Antibody variants against a fungal FHA domain-containing protein

The starting design is an antibody Fv that sits across strands and a neighbouring loop of an FHA domain-containing protein from Agaricomycetes. All structures are computed, and each verdict on binding comes from a prediction about the interface, not a measurement.

Target: MKAPVLVLLPLDDSFLYSEEITLPKSGHVKIGRSCGLATIPDDAHVYFDSEVLSRKHAEVWAKDGKIFIKDTESYNGTFVNGKRLSVEDKASEPCELNSGDFVEFGIDVLGEGGATVHRKISARVICEM

Starting design: VH: EVQLQQSGTVLARPGTSVKMSCKASGYTFTDFYMHWVKQRPGQGLEWIGSIYPKDGKTNYKQKFKGKAKLTAVTSASTAYMEVNSLTNEDSAVYYCTRNLDYTALAYWGQGTLVTVSA VL: DIQMTQTTSSLSASLGDRVTIGCRASQDIRKSVNWYQQKPDGAVRLLIYYARFLHSGVPSRFSGSGSGTHFSLTISNLEQEDIGTYFCHQKIGGRNTFGSGTKLEIK

The two are predicted to dock like this:
């Protein structure tokens, strides 16, 4: 029996490489902002090089044949299909992810003149069970 | 049903310009990038650039900067590409294509043949 | 730019054959490869995205595999309608590149 896999396909070139996350039988995979060279990826963490993510932003896991996400007290939010999962600095309830969903981490930051200075992370979700 | 209908064959002289069109239907034109792809006779596919019709923002492959100009008219759901200073190397079929809002180019126009000859 | 190489420019096979078409990326692109079919009349359609996912409406005899720098498209039970040219493609960081194509002919 294969472990469930969550695939995050970049939308709008908001990040460079698609993420393929193998979800363990127990435990959560943590999603957050990379701290540059000091950040060492491992099997329990996925990092994005993005100014709009919190260091501890969200978690994903598999349970009972389903894949879930929750916001872990992020400042700029976690969104599923455009709906923010929780208010600023509050953890969310678990939200089920399905293939075809889209997920956003953070919000766009605009500079002078309205140009985007930092883009949110946007992804199309594929769930492989 | 998503459809991309491209303008007809162009016979052009060297040194002139050509402007071709791609009329979109079956979806919200402003919500998706429109891409343009070049194919010379007997050759493969080469990406030229893209435009986001909502705000007109463009991206170009370096070799096509200054050579190709992408525009869009949102009221007509039509994207345009102008290729200037034509030479024989510009003789090709040009496709417009729309992405699935992620990496793949899912919908393709029928192509516009441009022939440049003296 | 990331170059996509298809060293086989043309390939001849019989109806019912299993055919594999290769593609190599100039650097690690993980699974970020797409495959397209161009029919003899010039029509292009998407077959496979993200190395292995079948696009809607594409027959299940098409499949894709690979990771890193080596990728393949497989056609099982080759049919007459599969005549055409097959291109791999990547779009890392908005920088689109295609392979040179592999023309598939039926003996």
């Amino acid at each position: 029996m294969k472990a469930p896999v969550l695939v995050l396909l970049p939308l709008d070139d908001s990040f460079l490489y698609s993420e393929e996350i193998t979800l363990p039988k127990s435990g959560h995979v943590k999603i957050g902002r990379s701290c540059g060279l000091a950040t060492i990826p491992d099997d329990a963490h996925v990092y994005f090089d993005s100014e709009v993510l919190s260091r501890k932003h969200a978690e994903v896991w598999a349970k009972d044949g389903k894949i879930f996400i929750k916001d872990t007290e992020s400042y700029n939010g976690t969104f599923v299909n455009g709906k923010r999962l929780s208010v600023e600095d509050k953890a969310s309830e678990p939200c089920e992810l399905n293939s075809g969903d889209f997920v956003e981490f953070g919000i766009d930051v605009l500079g002078e003149g309205g140009a985007t200075v930092h883009r949110k992370i946007s992804a199309r979700v594929i769930c492989e069970m | 049903e998503v459809q991309l209908q491209q303008s007809g064959t162009v016979l052009a002289r060297p040194g002139t310009s050509v402007k071709m069109s791609c009329k979109a239907s079956g979806y919200t034109f402003t919500d998706f990038y429109m891409h343009w792809v070049k194919q010379r006779p007997g050759q493969g596919l080469e990406w030229i650039g893209s435009i986001y019709p909502k705000d007109g923002k463009t991206n170009y492959k370096q070799k096509f900067k200054g050579k190709a100009k992408l525009t869009a008219v949102t009221s007509a759901s039509t994207a345009y590409m102008e290729v200037n200073s034509l030479t024989n190397e510009d003789s090709a079929v040009y496709y417009c294509t729309r992405n699935l809002d992620y990496t793949a180019l899912a919908y393709w126009g029928q192509g516009t043949l441009v022939t440049v000859s003296a | 730019d990331i170059q996509m190489t298809q060293t086989t420019s043309s390939l001849s096979a019989s109806l019912g054959d299993r055919v594999t078409i290769g593609c190599r990326a100039s650097q690690d692109i993980r699974k970020s490869v797409n495959w397209y079919q161009q029919k003899p009349d010039g029509a292009v359609r998407l077959l496979i995205y993200y190395a292995r996912f079948l696009h809607s409406g594409v027959p299940s005899r098409f499949s894709g595999s690979g990771s890193g720098t080596h990728f393949s498209l497989t056609i099982s039970n080759l049919e007459q309608e599969d005549i055409g040219t097959y291109f791999c493609h990547q779009k890392i960081g908005g920088r689109n590149t295609f392979g040179s194509g592999t023309k598939l002919e039926i003996k």

Numbering is sequential along each chain, and antibody residues are marked heavy or light. In CDR-L2, light Tyr50 and Phe53 cover a hydrophobic patch formed by target Val7, Leu9 and Ile126. Salt bridges surround it: light Arg30 to target Glu19, light Lys31 to Glu20, light Arg52 to Glu20 and Glu128, and light Lys91 to Asp13. Light Ile92 rests on target Leu16 and Tyr17. In CDR-H3, heavy Asp101 pairs with target Arg124, and heavy Tyr102 lies against Leu9, Leu11 and Arg124.

Round 1 tries light F53R, and predicted affinity decreases sharply. The phenylalanine lies against target Val7, Ile126 and Glu128, whereas the arginine variant cannot be placed reliably. A charge probably suits the two hydrophobic residues poorly, even with a glutamate nearby.

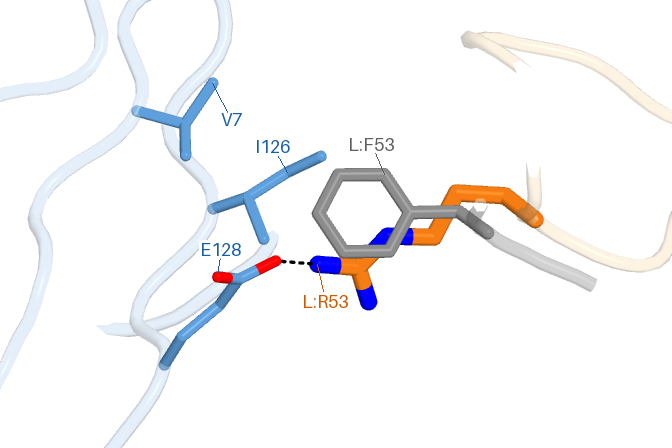
Light F53R beside target Val7, Ile126 and Glu128, with the old side chain gray, the new one orange and target residues blue. Each close-up shows one of several predicted models, with close polar atoms joined by dashes; the description keeps to bonds found in a majority of the models.

Round 2, light R30W + R52N, is predicted to destabilize the complex severely. The two arginines supply salt bridges to target Glu19, Glu20 and Glu128, which neutral side chains cannot make. No dependable pose emerges, and neither replacement can be blamed alone.

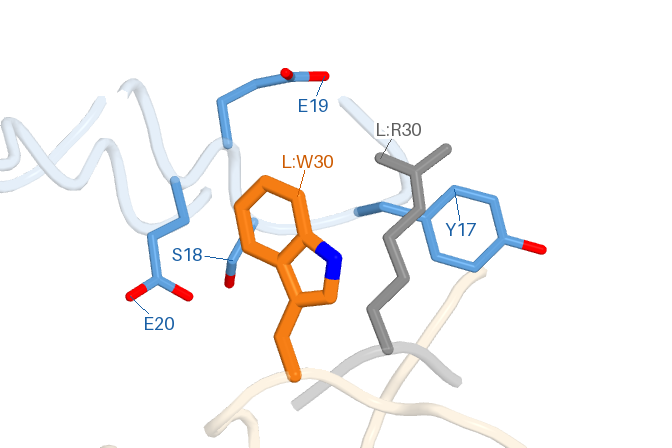
Light R30W near target Tyr17, Glu19 and Glu20.

With heavy Y102G in round 3, the modelled interaction gets stronger. The tyrosine's packing gives way to faint contact with target Pro10 and Leu11, while heavy Asp101 now packs against Arg124. Removing the ring may relieve crowding, or glycine may let CDR-H3 bend more comfortably. This becomes the best design so far.

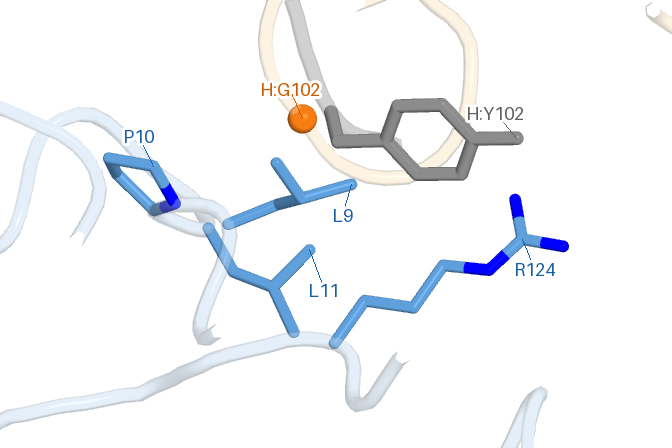
Heavy Y102G with target Leu9, Pro10, Leu11 and Arg124.

Round 4 combines heavy Y33T + light R30D, which is expected to hurt badly. Heavy Tyr33, in CDR-H1, only grazes target Asp12, and light Arg30, in CDR-L1, leans on Tyr17. The variant's position is uncertain. An aspartate near the target's glutamates could be repelled, but the two effects are not separated.

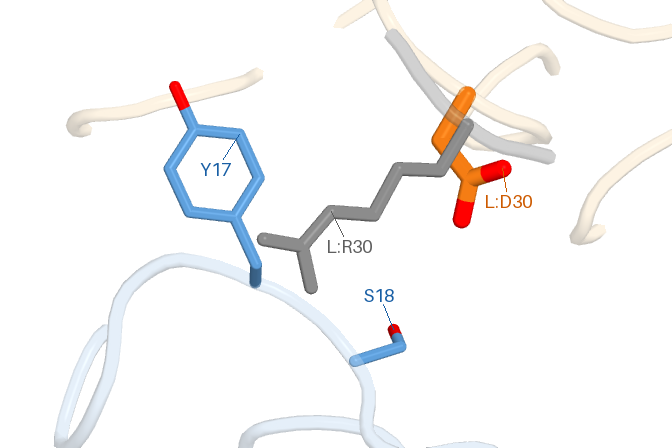
Light R30D beside target Tyr17 and Ser18.

In round 5, heavy Y33K + L100E is predicted to stabilize the complex. Heavy Lys33 forms a salt bridge with target Asp13, while heavy Glu100, like the leucine, only brushes Arg124. Heavy Asp101 trades its packing and salt bridge with Arg124 for a backbone hydrogen bond. At target Asp13, light Lys91 loses its bridge and light Gly94 gains a backbone hydrogen bond. Both new charges complement the nearby target surface, which may explain the gain, and the pair is carried forward.

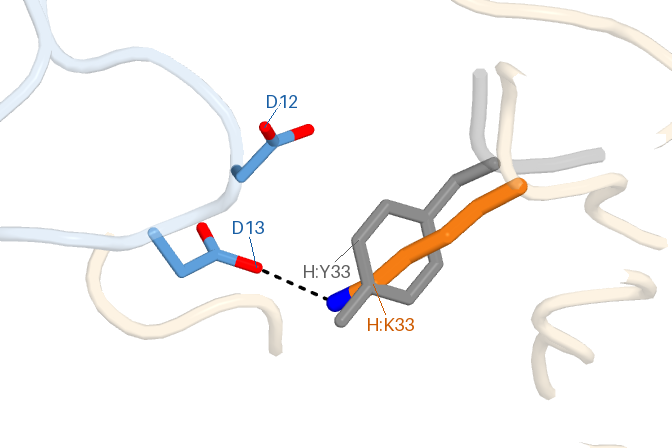
Heavy Y33K near target Asp12 and Asp13.

Round 6, light R30F + Y49R, brings a large decrease in predicted affinity. Light Arg30 rests on target Tyr17 and the framework residue light Tyr49 on Leu9, but the variant has no trustworthy pose. Removing a charge near the acidic residues or adding one against the leucine could be responsible.

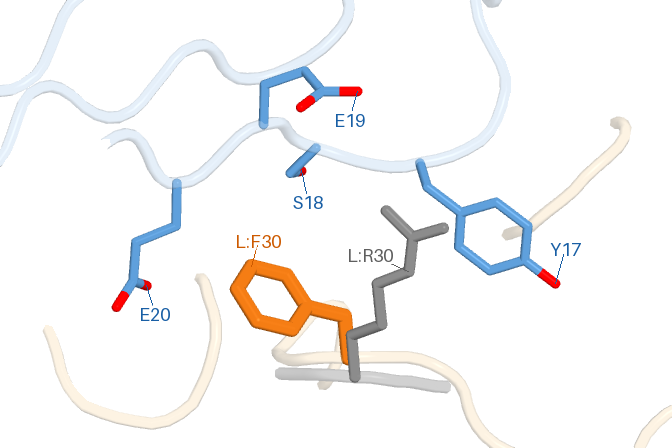
Light R30F, laid onto the earlier design's pose, with target Tyr17, Glu19 and Glu20.

Round 7 restores the leucine with heavy E100L, and the modelled interaction gets weaker. This position loses its marginal contact with target Arg124. Heavy Asp101 packs on that arginine again but gives up its backbone hydrogen bond to it and its contact with target Phe102. The glutamate therefore contributes in its own right, perhaps through longer-range attraction or by shaping the loop.

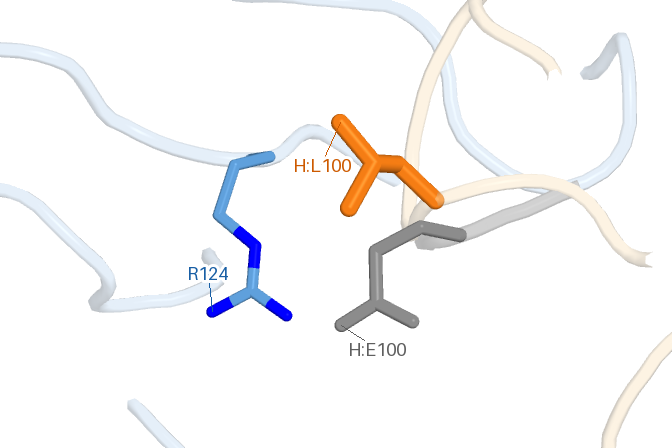
Heavy E100L beside target Arg124.

Predicted affinity increases in round 8 with heavy T103I. The threonine hardly reaches target Arg124, whereas isoleucine packs against it, and light Ile92 gains packing on target Leu16. Arginine's long hydrocarbon stem plausibly welcomes a larger nonpolar neighbour. The replacement joins the best design so far.

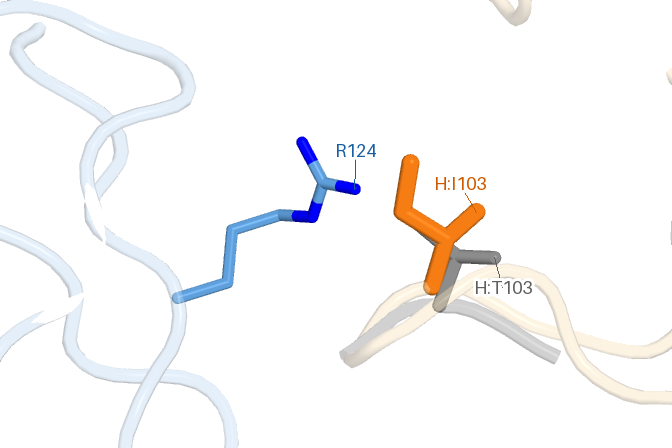
Heavy T103I beside target Arg124.

Round 9 tests light R30A + Y50R, which is predicted to be very harmful. Light Tyr50 spans target Val7, Leu9, Ser18 and Glu20 and hydrogen bonds to the glutamate, while light Arg30 contacts Tyr17. The variant finds no convincing placement. Losing such a well-connected ring is a likely cause, though the alanine may share the blame.

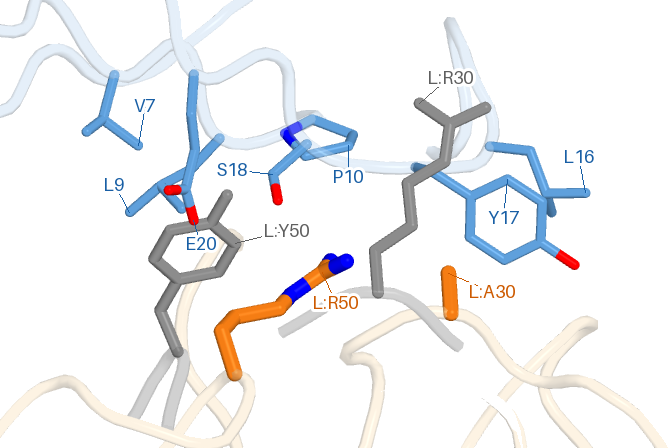
Light R30A + Y50R with target Val7, Leu9, Tyr17, Ser18 and Glu20.

Heavy K33R, in round 10, leaves predicted affinity about the same. The lysine's bridge to target Asp13 disappears, the arginine makes no lasting contact, and heavy Asp101 comes near the like-charged target Asp12. These contacts do not explain the tie, though retaining a positive charge might be enough. Lysine stays.

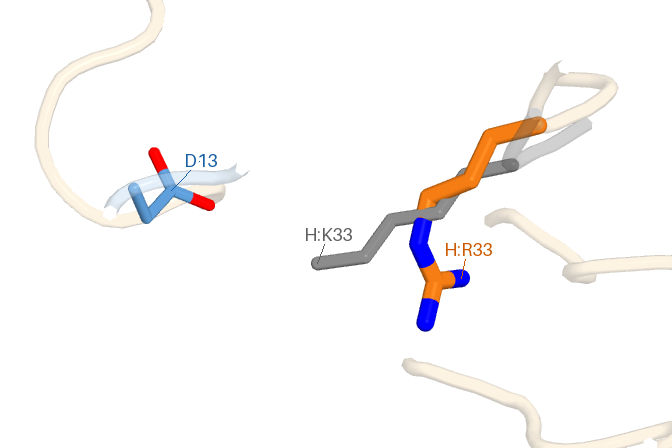
Heavy K33R near target Asp13.

Light F53W in round 11 is predicted to destabilize the complex greatly. Tryptophan keeps target Ile126 and Glu128 and adds a hydrogen bond to the latter, but leaves Val7. Light Gln27 and Arg30 gain hydrogen bonds to target Tyr17 and the Ser18 backbone, while light Arg52 loses its bridge to Glu20. The bulkier ring may shift CDR-L2 at a cost these bonds cannot repay.

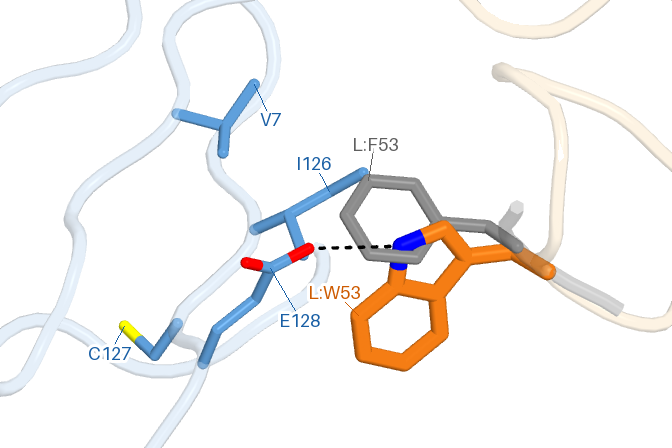
Light F53W with target Val7, Ile126 and Glu128.

Round 12, light I92T in CDR-L3, is expected to hurt. Isoleucine reaches both target Leu16 and Tyr17, but threonine holds only Leu16. The smaller, more polar side chain probably covers this hydrophobic pair less well.

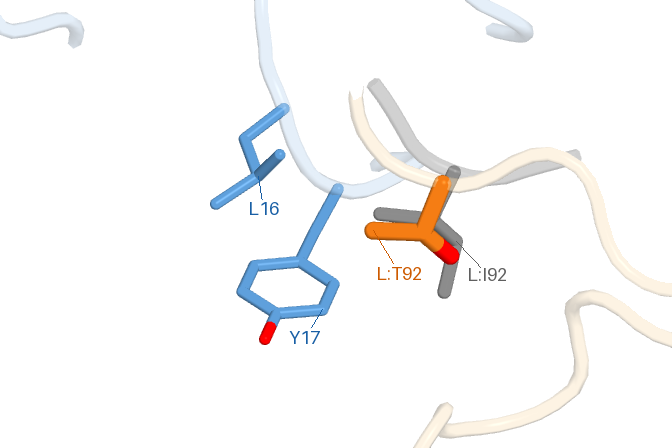
Light I92T beside target Leu16 and Tyr17.

The modelled interaction gets weaker in round 13 with light F53M + G93S. Of the phenylalanine's three partners, methionine retains only target Ile126. Serine, like glycine, scarcely meets target Asp13 and Leu16, and heavy Lys33 loses its bridge to Asp13. Thinner packing or a disturbed CDR-L3 could each contribute.

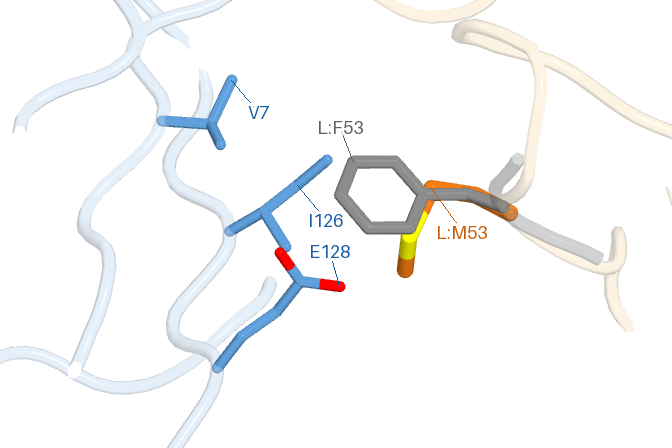
Light F53M with target Val7, Ile126 and Glu128.

Round 14 makes light R52T alone, and predicted affinity decreases steeply. Both salt bridges, to target Glu20 and Glu128, vanish, with no stable contact in their place, and light Phe53 slips off Val7. A short, neutral threonine evidently cannot span the two glutamates.

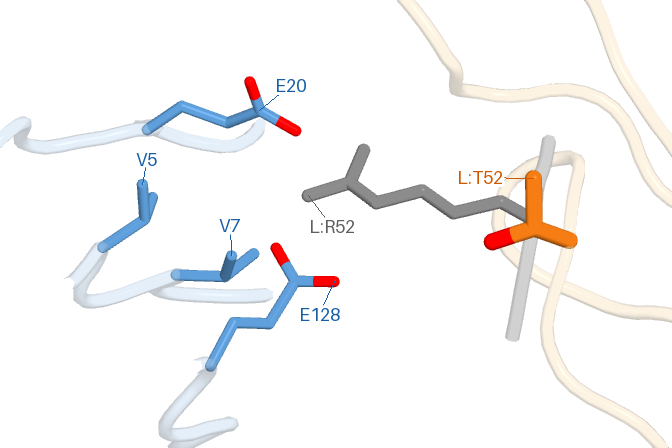
Light R52T with target Val7, Glu20 and Glu128.

In round 15, light F53Y is predicted to be harmless, with no clear gain. Like tryptophan, tyrosine leaves target Val7, keeps Ile126 and Glu128, and hydrogen bonds to Glu128. Here light Arg52 retains both bridges, suggesting that the smaller ring fits without upsetting its neighbour. Phenylalanine is kept.

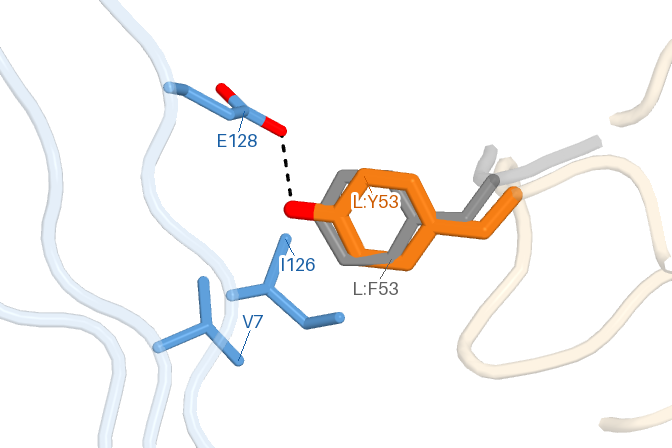
Light F53Y with target Val7, Ile126 and Glu128.

Round 16, light G93K, is predicted to be harmful. Where glycine only skims target Asp13 and Leu16, lysine packs on Leu16 without pairing with Asp13, and heavy Lys33 loses its bridge there. Since round 10 tolerates losing that bridge, the cost may also involve crowding or reduced loop flexibility.

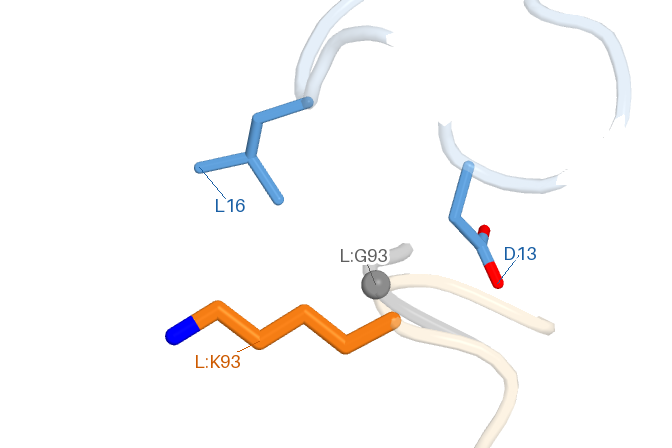
Light G93K beside target Asp13 and Leu16.

The best design overall comes from round 8 and carries heavy Y33K + L100E + Y102G + T103I with the light chain unchanged. Its predicted affinity is far above that of the start, and its interface is modelled with confidence.

Final design: VH: EVQLQQSGTVLARPGTSVKMSCKASGYTFTDFKMHWVKQRPGQGLEWIGSIYPKDGKTNYKQKFKGKAKLTAVTSASTAYMEVNSLTNEDSAVYYCTRNEDGIALAYWGQGTLVTVSA VL: DIQMTQTTSSLSASLGDRVTIGCRASQDIRKSVNWYQQKPDGAVRLLIYYARFLHSGVPSRFSGSGSGTHFSLTISNLEQEDIGTYFCHQKIGGRNTFGSGTKLEIK

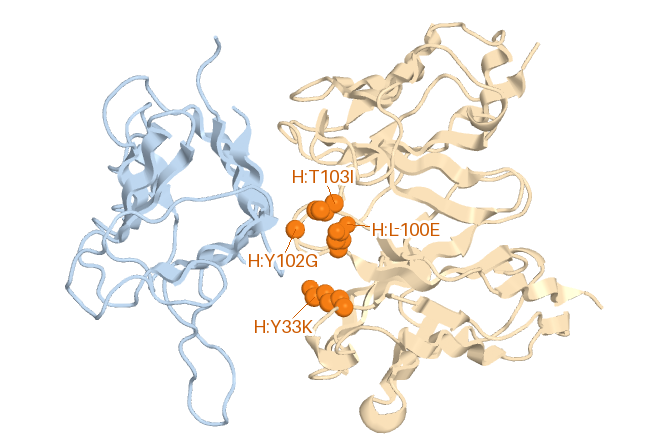
The whole final complex, with the target pale blue, the antibody pale orange and side chains that differ from the start as orange spheres.

Against this target, the predictions favor aromatic cover over Val7, Leu9 and Ile126, supplied by light Tyr49, Tyr50 and a phenylalanine or tyrosine at light 53. They favor positive partners for target Glu20 and Glu128, most clearly light Arg52, with light Lys31 alongside, and hydrophobic light Ile92 over target Leu16 and Tyr17. Near target Arg124, the preferred CDR-H3 has glutamate at heavy 100, glycine at 102 and isoleucine at 103, with Asp101 retained. Near target Asp13, lysine and arginine serve about equally at heavy 33, and light 93 is best left as glycine.

The predictions disfavor arginine or tryptophan at light 53, threonine at light 52 or 92, and lysine at light 93. Every variant lacking light Arg30 also fares much worse in the models, but each carries a second replacement, so keeping it is a precaution rather than a demonstrated need.